# Reading a nanobody interface with an anti-sigma factor antagonist

The target, an anti-sigma factor antagonist: MVFSDCLPPFQQQGGCVHLKIEKRATQGITILACHGRIMFGDEANLLRSVLRDVLTTNHKVVVDLADVNHLDSGGLGMLVGVRSTAKADGGDIKLSGLGQRLRDVLQITKLVTVFDVYDTEQQAVEAFGATSA

The starting nanobody binder, numbered sequentially rather than by an antibody scheme: QLQLVESGGGLVQAGGSLRLSCTASGSAMPYGWFRQGPGKEREFVASILGGGTYAYYVDSVKGRFTISRDNAKNTLYLQMNSLKSEDTAVYYCAATNYVGSGEIEHWGKGTRVTVSS

All structures and binding effects described here came from computation, not from measurement.

## Variant 1: G52R

The predicted effect of G52R on binding was strongly unfavorable. The binder's Gly52 had only grazed target Asp53, and with arginine there the complex could not be modelled reliably. So light a contact explained little, though the loop may have needed glycine's small size or flexibility. The starting design remained the current lead.

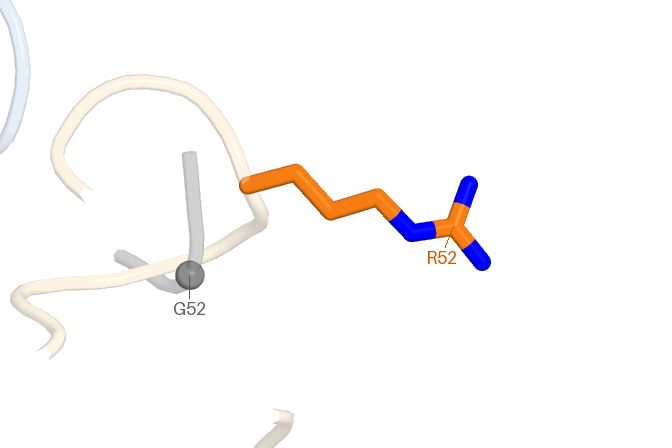
G52R laid onto the earlier pose, with the old side chain gray and the new one orange; target residues, otherwise blue, are too distant to appear. Only one of the repeated predictions is pictured each time, with dashes for its possible hydrogen bonds; the description keeps to bonds found in a majority of the models.

## Variant 2: Y31I, L49Y, G51H

In silico, affinity with Y31I, L49Y and G51H fell far below that of the current lead. In the binder, Tyr31 had rested on target Pro9, Leu49 had nestled among target Phe10, Ser49, Val50 and Asp53, and the Gly51 backbone had hydrogen-bonded to that aspartate. The variant had no dependable binding mode. Rings at 49 and 51 may have crowded the target helix, but no single swap could be blamed.

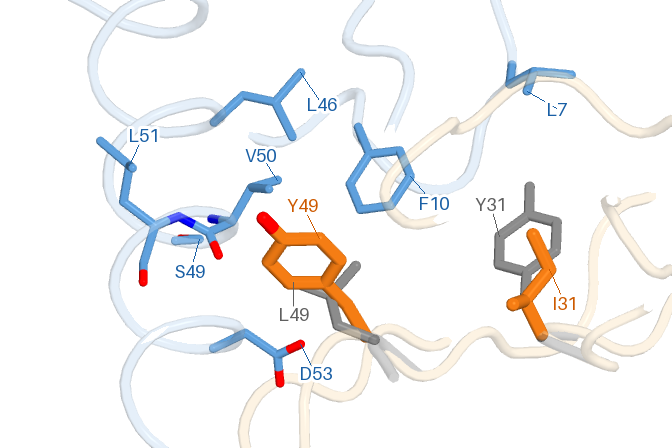
L49Y and Y31I laid onto the earlier pose, near target Phe10, Ser49, Val50 and Asp53.

## Variant 3: G51H, S101Y, E103Y

G51H, S101Y and E103Y made for a much worse predicted binder, with no convincing placement on the target. The swaps altered binder Gly51, which had bonded to target Asp53, and binder Ser101, which had hydrogen-bonded to the backbone of target Leu19. Binder Glu103 had merely brushed target Phe3 and Ser4. Adding bulk where small residues approached the target closely was a plausible cause.

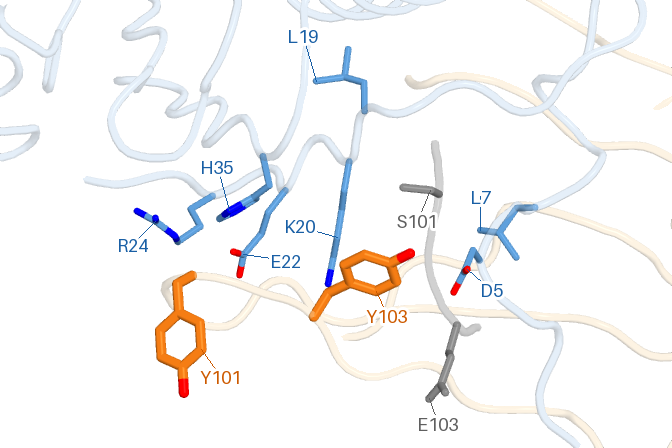
S101Y and E103Y laid onto the earlier pose, near target Asp5, Leu7, Leu19 and Lys20.

## Variant 4: G102W

G102W amounted to a large downgrade in modelled binding. Binder Gly102 had shared a backbone hydrogen bond with target Asp5, whereas the tryptophan variant gave no trustworthy complex. Since tryptophan can also make backbone bonds, the likelier problem was fitting its large ring where the chains ran close together.

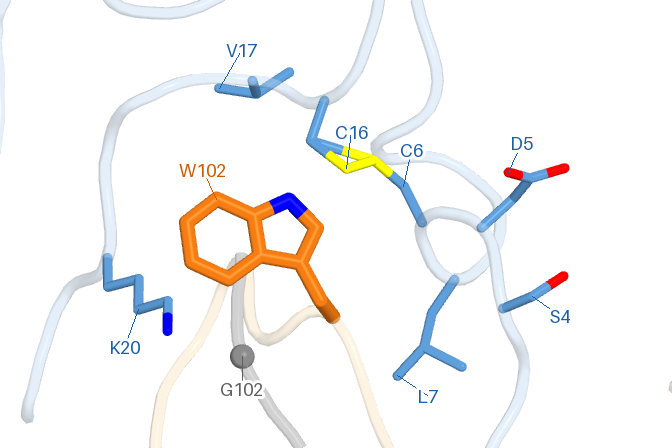
G102W with target Ser4, Asp5, Cys6 and Leu7 among the surrounding residues.

## Variant 5: I104W

Compared with the current lead, I104W was predicted to enhance affinity greatly. Binder Ile104 had leaned against target Leu7, which tryptophan only skimmed, so the local contact did not explain the gain. However, the binder shifted: its Met29 settled against target Ile21 and Glu22, and its Gly52 backbone bonded to target Asp53, while its Ser101 lost a backbone bond to target Leu19. The benefit probably came from this reseating. The variant became the current lead.

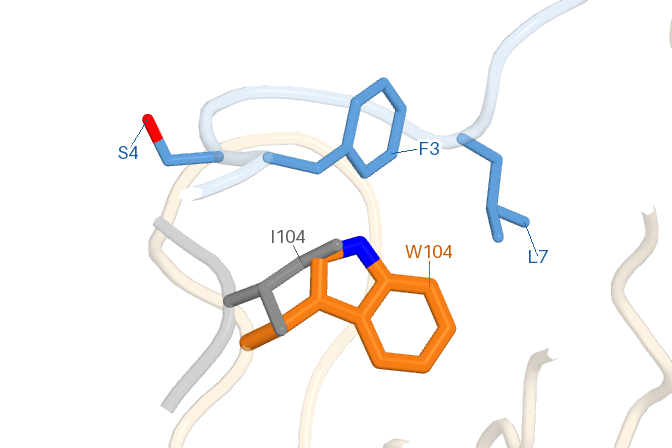
I104W beside target Phe3, Ser4 and Leu7.

## Variant 6: Y54S

When Y54S was evaluated, the computed effect on binding was roughly neutral. Binder Tyr54 had lain against target Ser49, which serine scarcely reached, and binder Thr53 gained contact with target Asp53. Either the ring contributed little or the new contact compensated. The current lead kept its tyrosine.

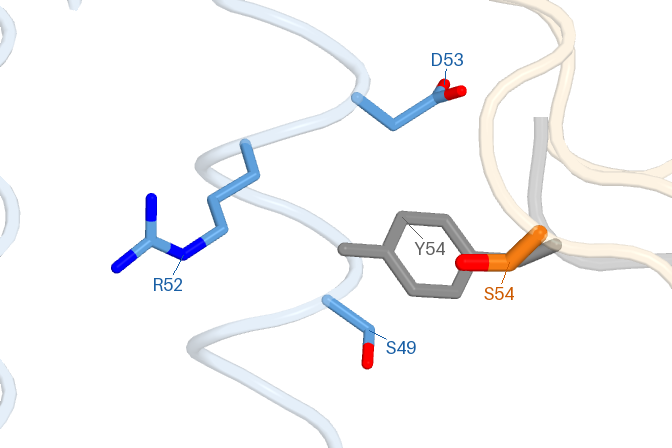
Y54S beside target Ser49, Arg52 and Asp53.

## Variant 7: M29T, L49R

With M29T and L49R, computed affinity declined sharply. Binder Met29 had spanned target Ile21, Glu22, Lys23 and Val50, but threonine only grazed Lys23. At binder position 49, arginine traded leucine's packing against target Val50 and Asp53 for a hydrogen bond to target Ser49.

The binder moved, and its Gly51, Gly52 and Thr53 lost their backbone bonds to target Asp53. New contacts, including a salt bridge from binder Glu103 to target Lys20, apparently could not make up the difference.

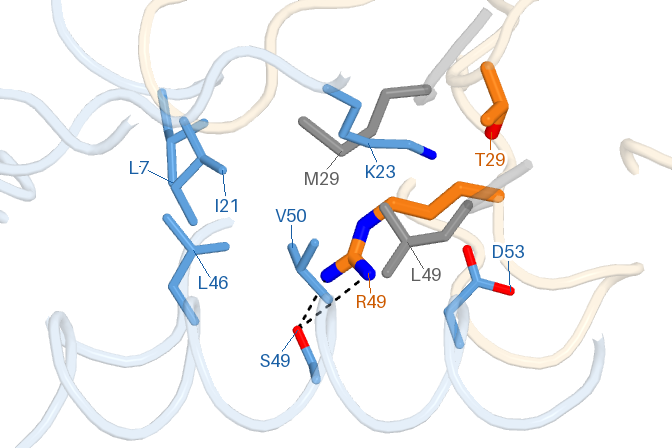
L49R and M29T near target Ile21, Lys23, Ser49, Val50 and Asp53.

## Variant 8: L49R, S101L

Against the target, L49R and S101L yielded a far worse binder in the predictions. Binder Leu49 had pressed against target Val50 and Asp53, while binder Ser101 had lightly touched target Cys6, Cys16, Leu19 and Lys20. No reliable complex emerged. The recurrence of L49R suggested that a long, charged side chain suited this helix face poorly, although it was not tested alone.

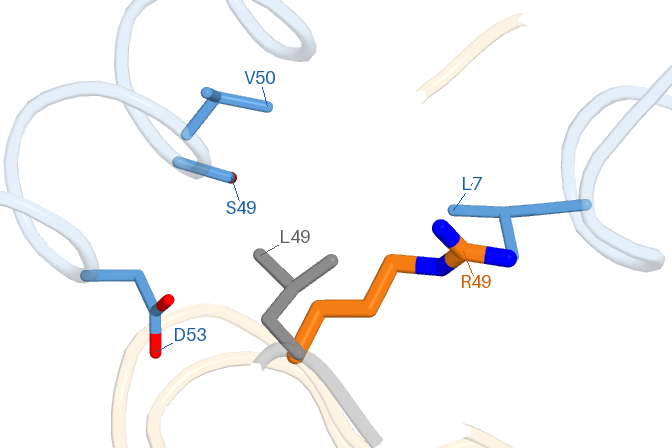
L49R laid onto the earlier pose, near target Leu7, Ser49, Val50 and Asp53.

## Variant 9: N97H

N97H was a downgrade to predicted binding. Like asparagine, histidine at binder position 97 made a backbone hydrogen bond with target Lys23. Elsewhere, binder Met29 lost contact with target Glu22, while gains included backbone bonds from binder Gly100 and Ser101 to target Leu7 and Leu19, respectively. The contacts offered no clear reason for the decline, and Asn97 stayed.

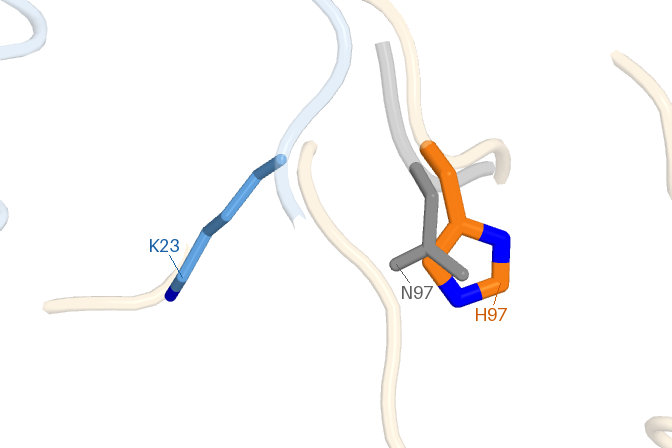
N97H beside target Lys23.

## Variant 10: L49V, G51Y, Y54H

L49V, G51Y and Y54H were predicted to reduce affinity severely relative to the current lead. All the replaced residues had faced one target helix: binder Leu49 met its Val50 and Asp53, binder Gly51 bonded to its Asp53, and binder Tyr54 covered its Ser49. The variant could not be placed with confidence. Shorter reach at 49 or crowding at 51 could have contributed.

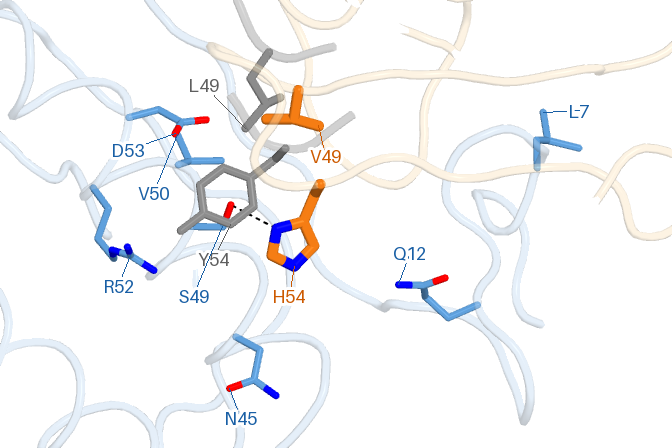
Y54H and L49V near target Ser49, Val50, Arg52 and Asp53.

## Variant 11: Y98R

The computed verdict on Y98R was unfavorable for binding. Binder Tyr98 had lain across target Lys20 and Glu22. Arginine kept Glu22 but exchanged Lys20 for target Met1, and binder Met29 lost its Glu22 contact. Despite the opposite charges, arginine formed no salt bridge with the glutamate. A ring may have better suited the hydrocarbon stems of these charged target residues.

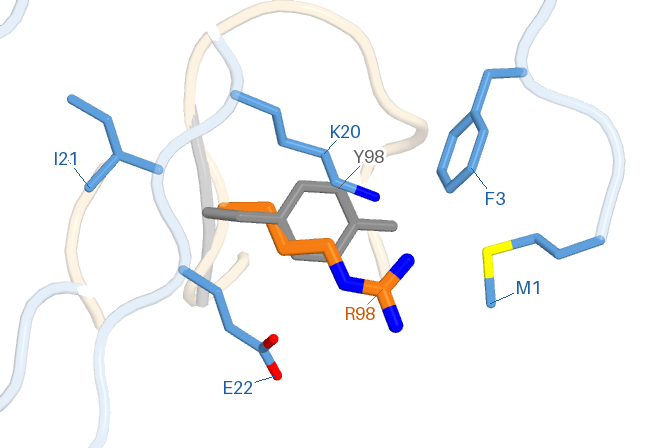
Y98R near target Met1, Lys20 and Glu22.

## Variant 12: M29L, Y54S, G102S

In silico, M29L, Y54S and G102S together improved affinity over the current lead. Binder Leu29 kept methionine's contacts with target Lys23 and Val50 but gave up Ile21 and Glu22. Binder Ser54 only brushed target Ser49, and binder Ser102 grazed target Leu7 where glycine had by then lacked a steady partner.

The pose shifted, bringing binder Leu49 and Tyr56 onto target Phe10 and binder Thr53 onto target Asp53, while Leu49 left target Val50. Y54S alone had been about neutral, which hinted at the other swaps without isolating either. All three were carried forward.

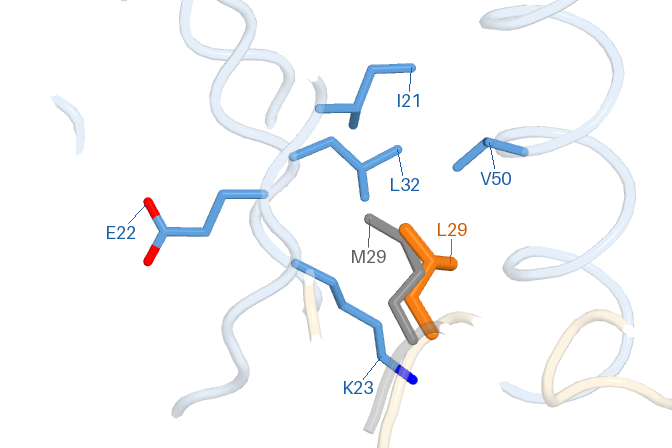
M29L among target Ile21, Glu22, Lys23, Leu32 and Val50.

## Variant 13: L49N, G100M

L49N and G100M made for a much weaker binder in the model, without a credible bound arrangement. Binder Leu49 had sat against target Phe10, Ser49 and Asp53, and binder Gly100 had lain near target residues including Val17, Leu19 and Leu46. Asparagine may have sacrificed nonpolar packing, and methionine may have lacked room.

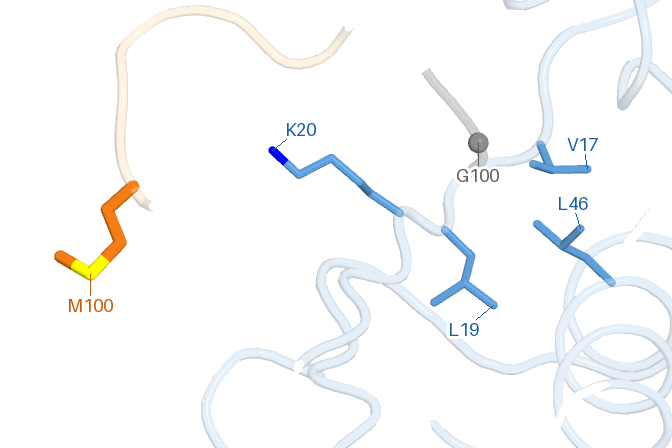
G100M laid onto the earlier pose, among target Val17, Leu19, Lys20 and Leu46.

## Variant 14: P30L, Y98F

P30L with Y98F counted as an upgrade to expected binding. Binder Phe98 retained tyrosine's contacts with target Lys20 and Glu22, suggesting that the hydroxyl was dispensable. Binder Pro30 had met target Phe10, whereas leucine found no lasting partner. Binder Leu49 replaced Leu29 against target Val50, and binder Ala28 lost a backbone bond to target Lys23. These exchanges did not clearly explain the gain. Both swaps joined the current lead.

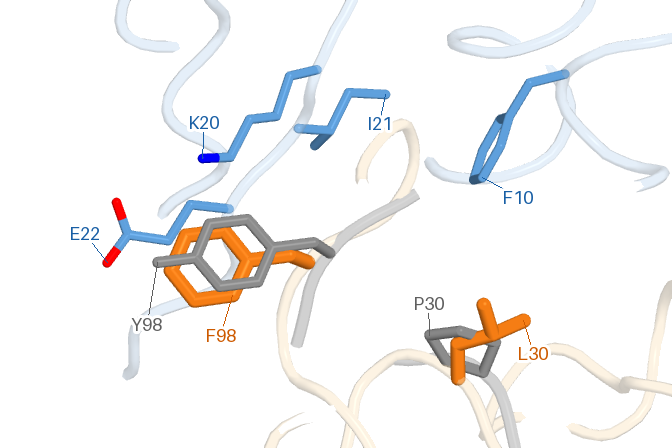
Y98F and P30L near target Phe10, Lys20, Ile21 and Glu22.

## Variant 15: G52Y, T53H, F98H

G52Y, T53H and F98H were predicted to cut affinity steeply compared with the current lead. Binder Gly52 and Thr53 had both hydrogen-bonded to target Asp53. Their replacements made no stable target contact, and binder Gly50 lost its bond to the aspartate too. Binder His98 kept target Glu22 but lost Lys20. Disruption around Asp53 seemed the likeliest cause, though F98H may have added to it.

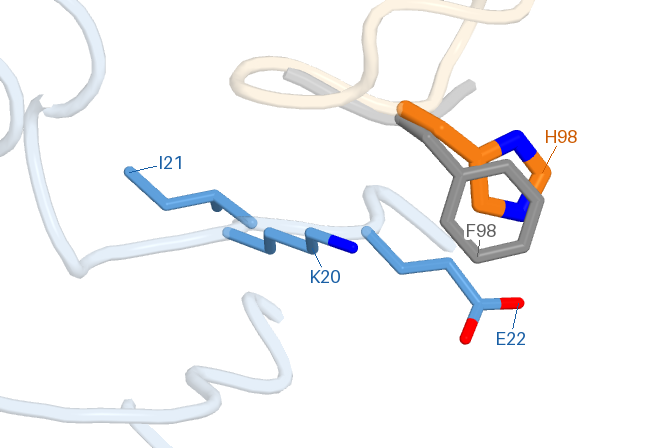
F98H beside target Lys20, Ile21 and Glu22.

## Variant 16: S27D, S47T

For S27D with S47T, the call on predicted binding was about neutral. Before and after, binder position 27 only skimmed target Lys23, and binder position 47 did the same at target Pro9. The new aspartate formed no salt bridge, and an added contact between binder Arg42 and target Met1 brought no evident benefit. Neither swap was kept.

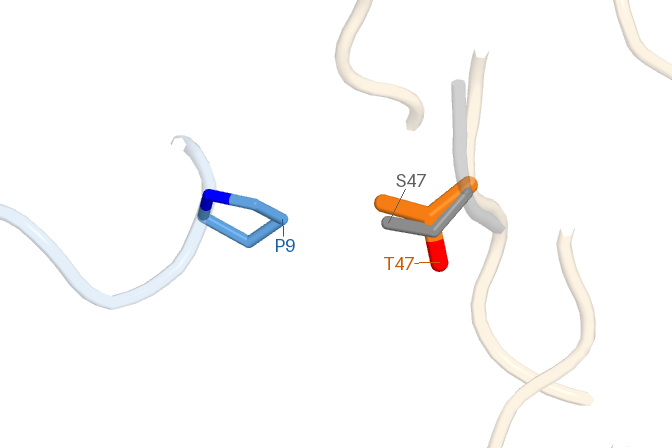
S47T beside target Pro9.

## Variant 17: N97L, F98S, S102G

Modelled affinity declined with N97L, F98S and S102G. Binder Leu97 kept the backbone bond to target Lys23 but lost asparagine's packing against it. Binder Ser98 still met target Lys20 and Glu22, presumably over less surface than the ring had. Binder Gly102 exchanged serine's faint contacts for a backbone bond to target Asp5. Poorer side-chain packing along the target strand may have outweighed that bond.

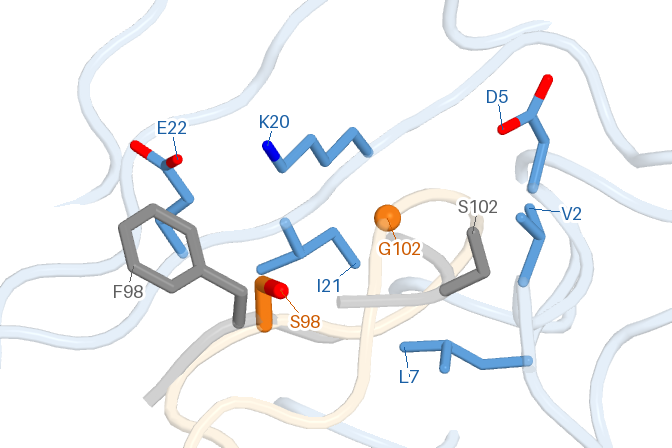
F98S and S102G near target Asp5, Leu7, Lys20 and Glu22.

## Variant 18: L49N, N97K

L49N and N97K produced a far poorer predicted binder. At binder position 49, asparagine kept target Asp53 and gained Phe10 but lost Ser49 and Val50, and binder Gly52 and Thr53 lost their hydrogen bonds to the aspartate. Binder Lys97 retained only the backbone bond with target Lys23. A loosened loop or neighboring positive charges could have been responsible, and neither swap was adopted.

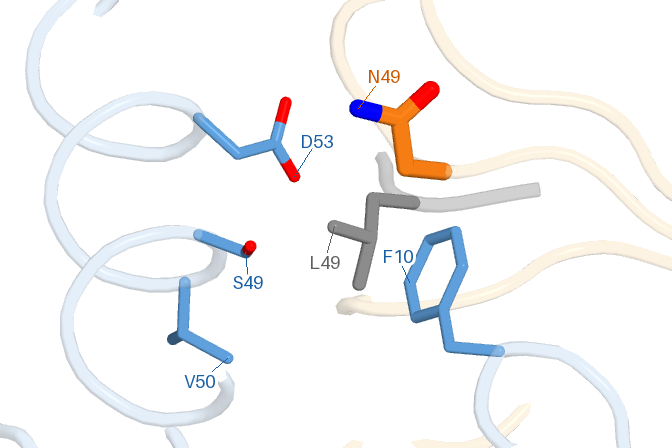
L49N among target Phe10, Ser49, Val50 and Asp53.

## The top-ranked design and what the target favors

Variant 14 ranked highest, carrying M29L, P30L, Y54S, Y98F, G102S and I104W. Its interface was modelled with confidence, and its predicted binding far exceeded that of the start.

Its sequence: QLQLVESGGGLVQAGGSLRLSCTASGSALLYGWFRQGPGKEREFVASILGGGTSAYYVDSVKGRFTISRDNAKNTLYLQMNSLKSEDTAVYYCAATNFVGSSEWEHWGKGTRVTVSS

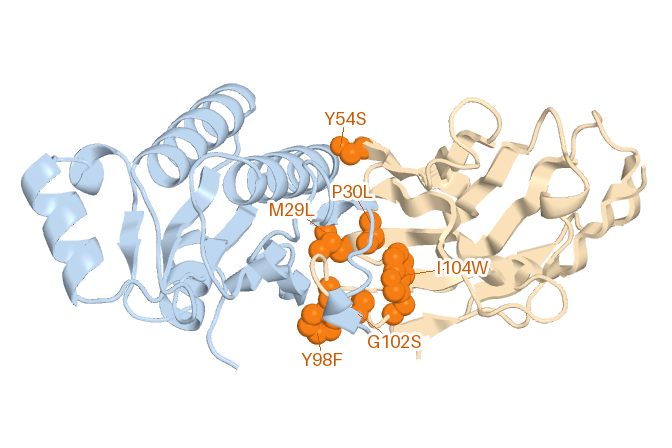
The final complex, with the target pale blue, the binder pale orange and side chains that differ from the start as orange spheres.

The predictions favored a compact binder loop, Gly50 through Thr53, that offered backbone hydrogen bonds and a threonine hydroxyl to target Asp53. Beside it, they favored leucine at binder position 49 against the target helix. Every variant replacing that leucine fared far worse, although each also carried other swaps.

Along the target strand, they favored binder Asn97 against target Lys23 and a phenylalanine or tyrosine ring at binder position 98 across target Lys20 and Glu22. Binder Val99 paired its backbone with target Ile21 and sat among target Phe10, Leu46 and Val50, while binder Phe44 and Tyr56 covered target Pro8 and Pro9. Those three binder positions were never varied. Tryptophan at binder position 104 gave the only gain traceable to a single swap, apparently by changing how the binder sat.

Serine was tolerated at binder positions 54 and 102, as were modest changes at 27 and 47. The predictions argued against bulky replacements for the binder's glycines at 51, 52, 100 and 102, with single-swap evidence at 52 and 102, and against exchanging the nonpolar surfaces at 49 and 98 for polar or charged side chains.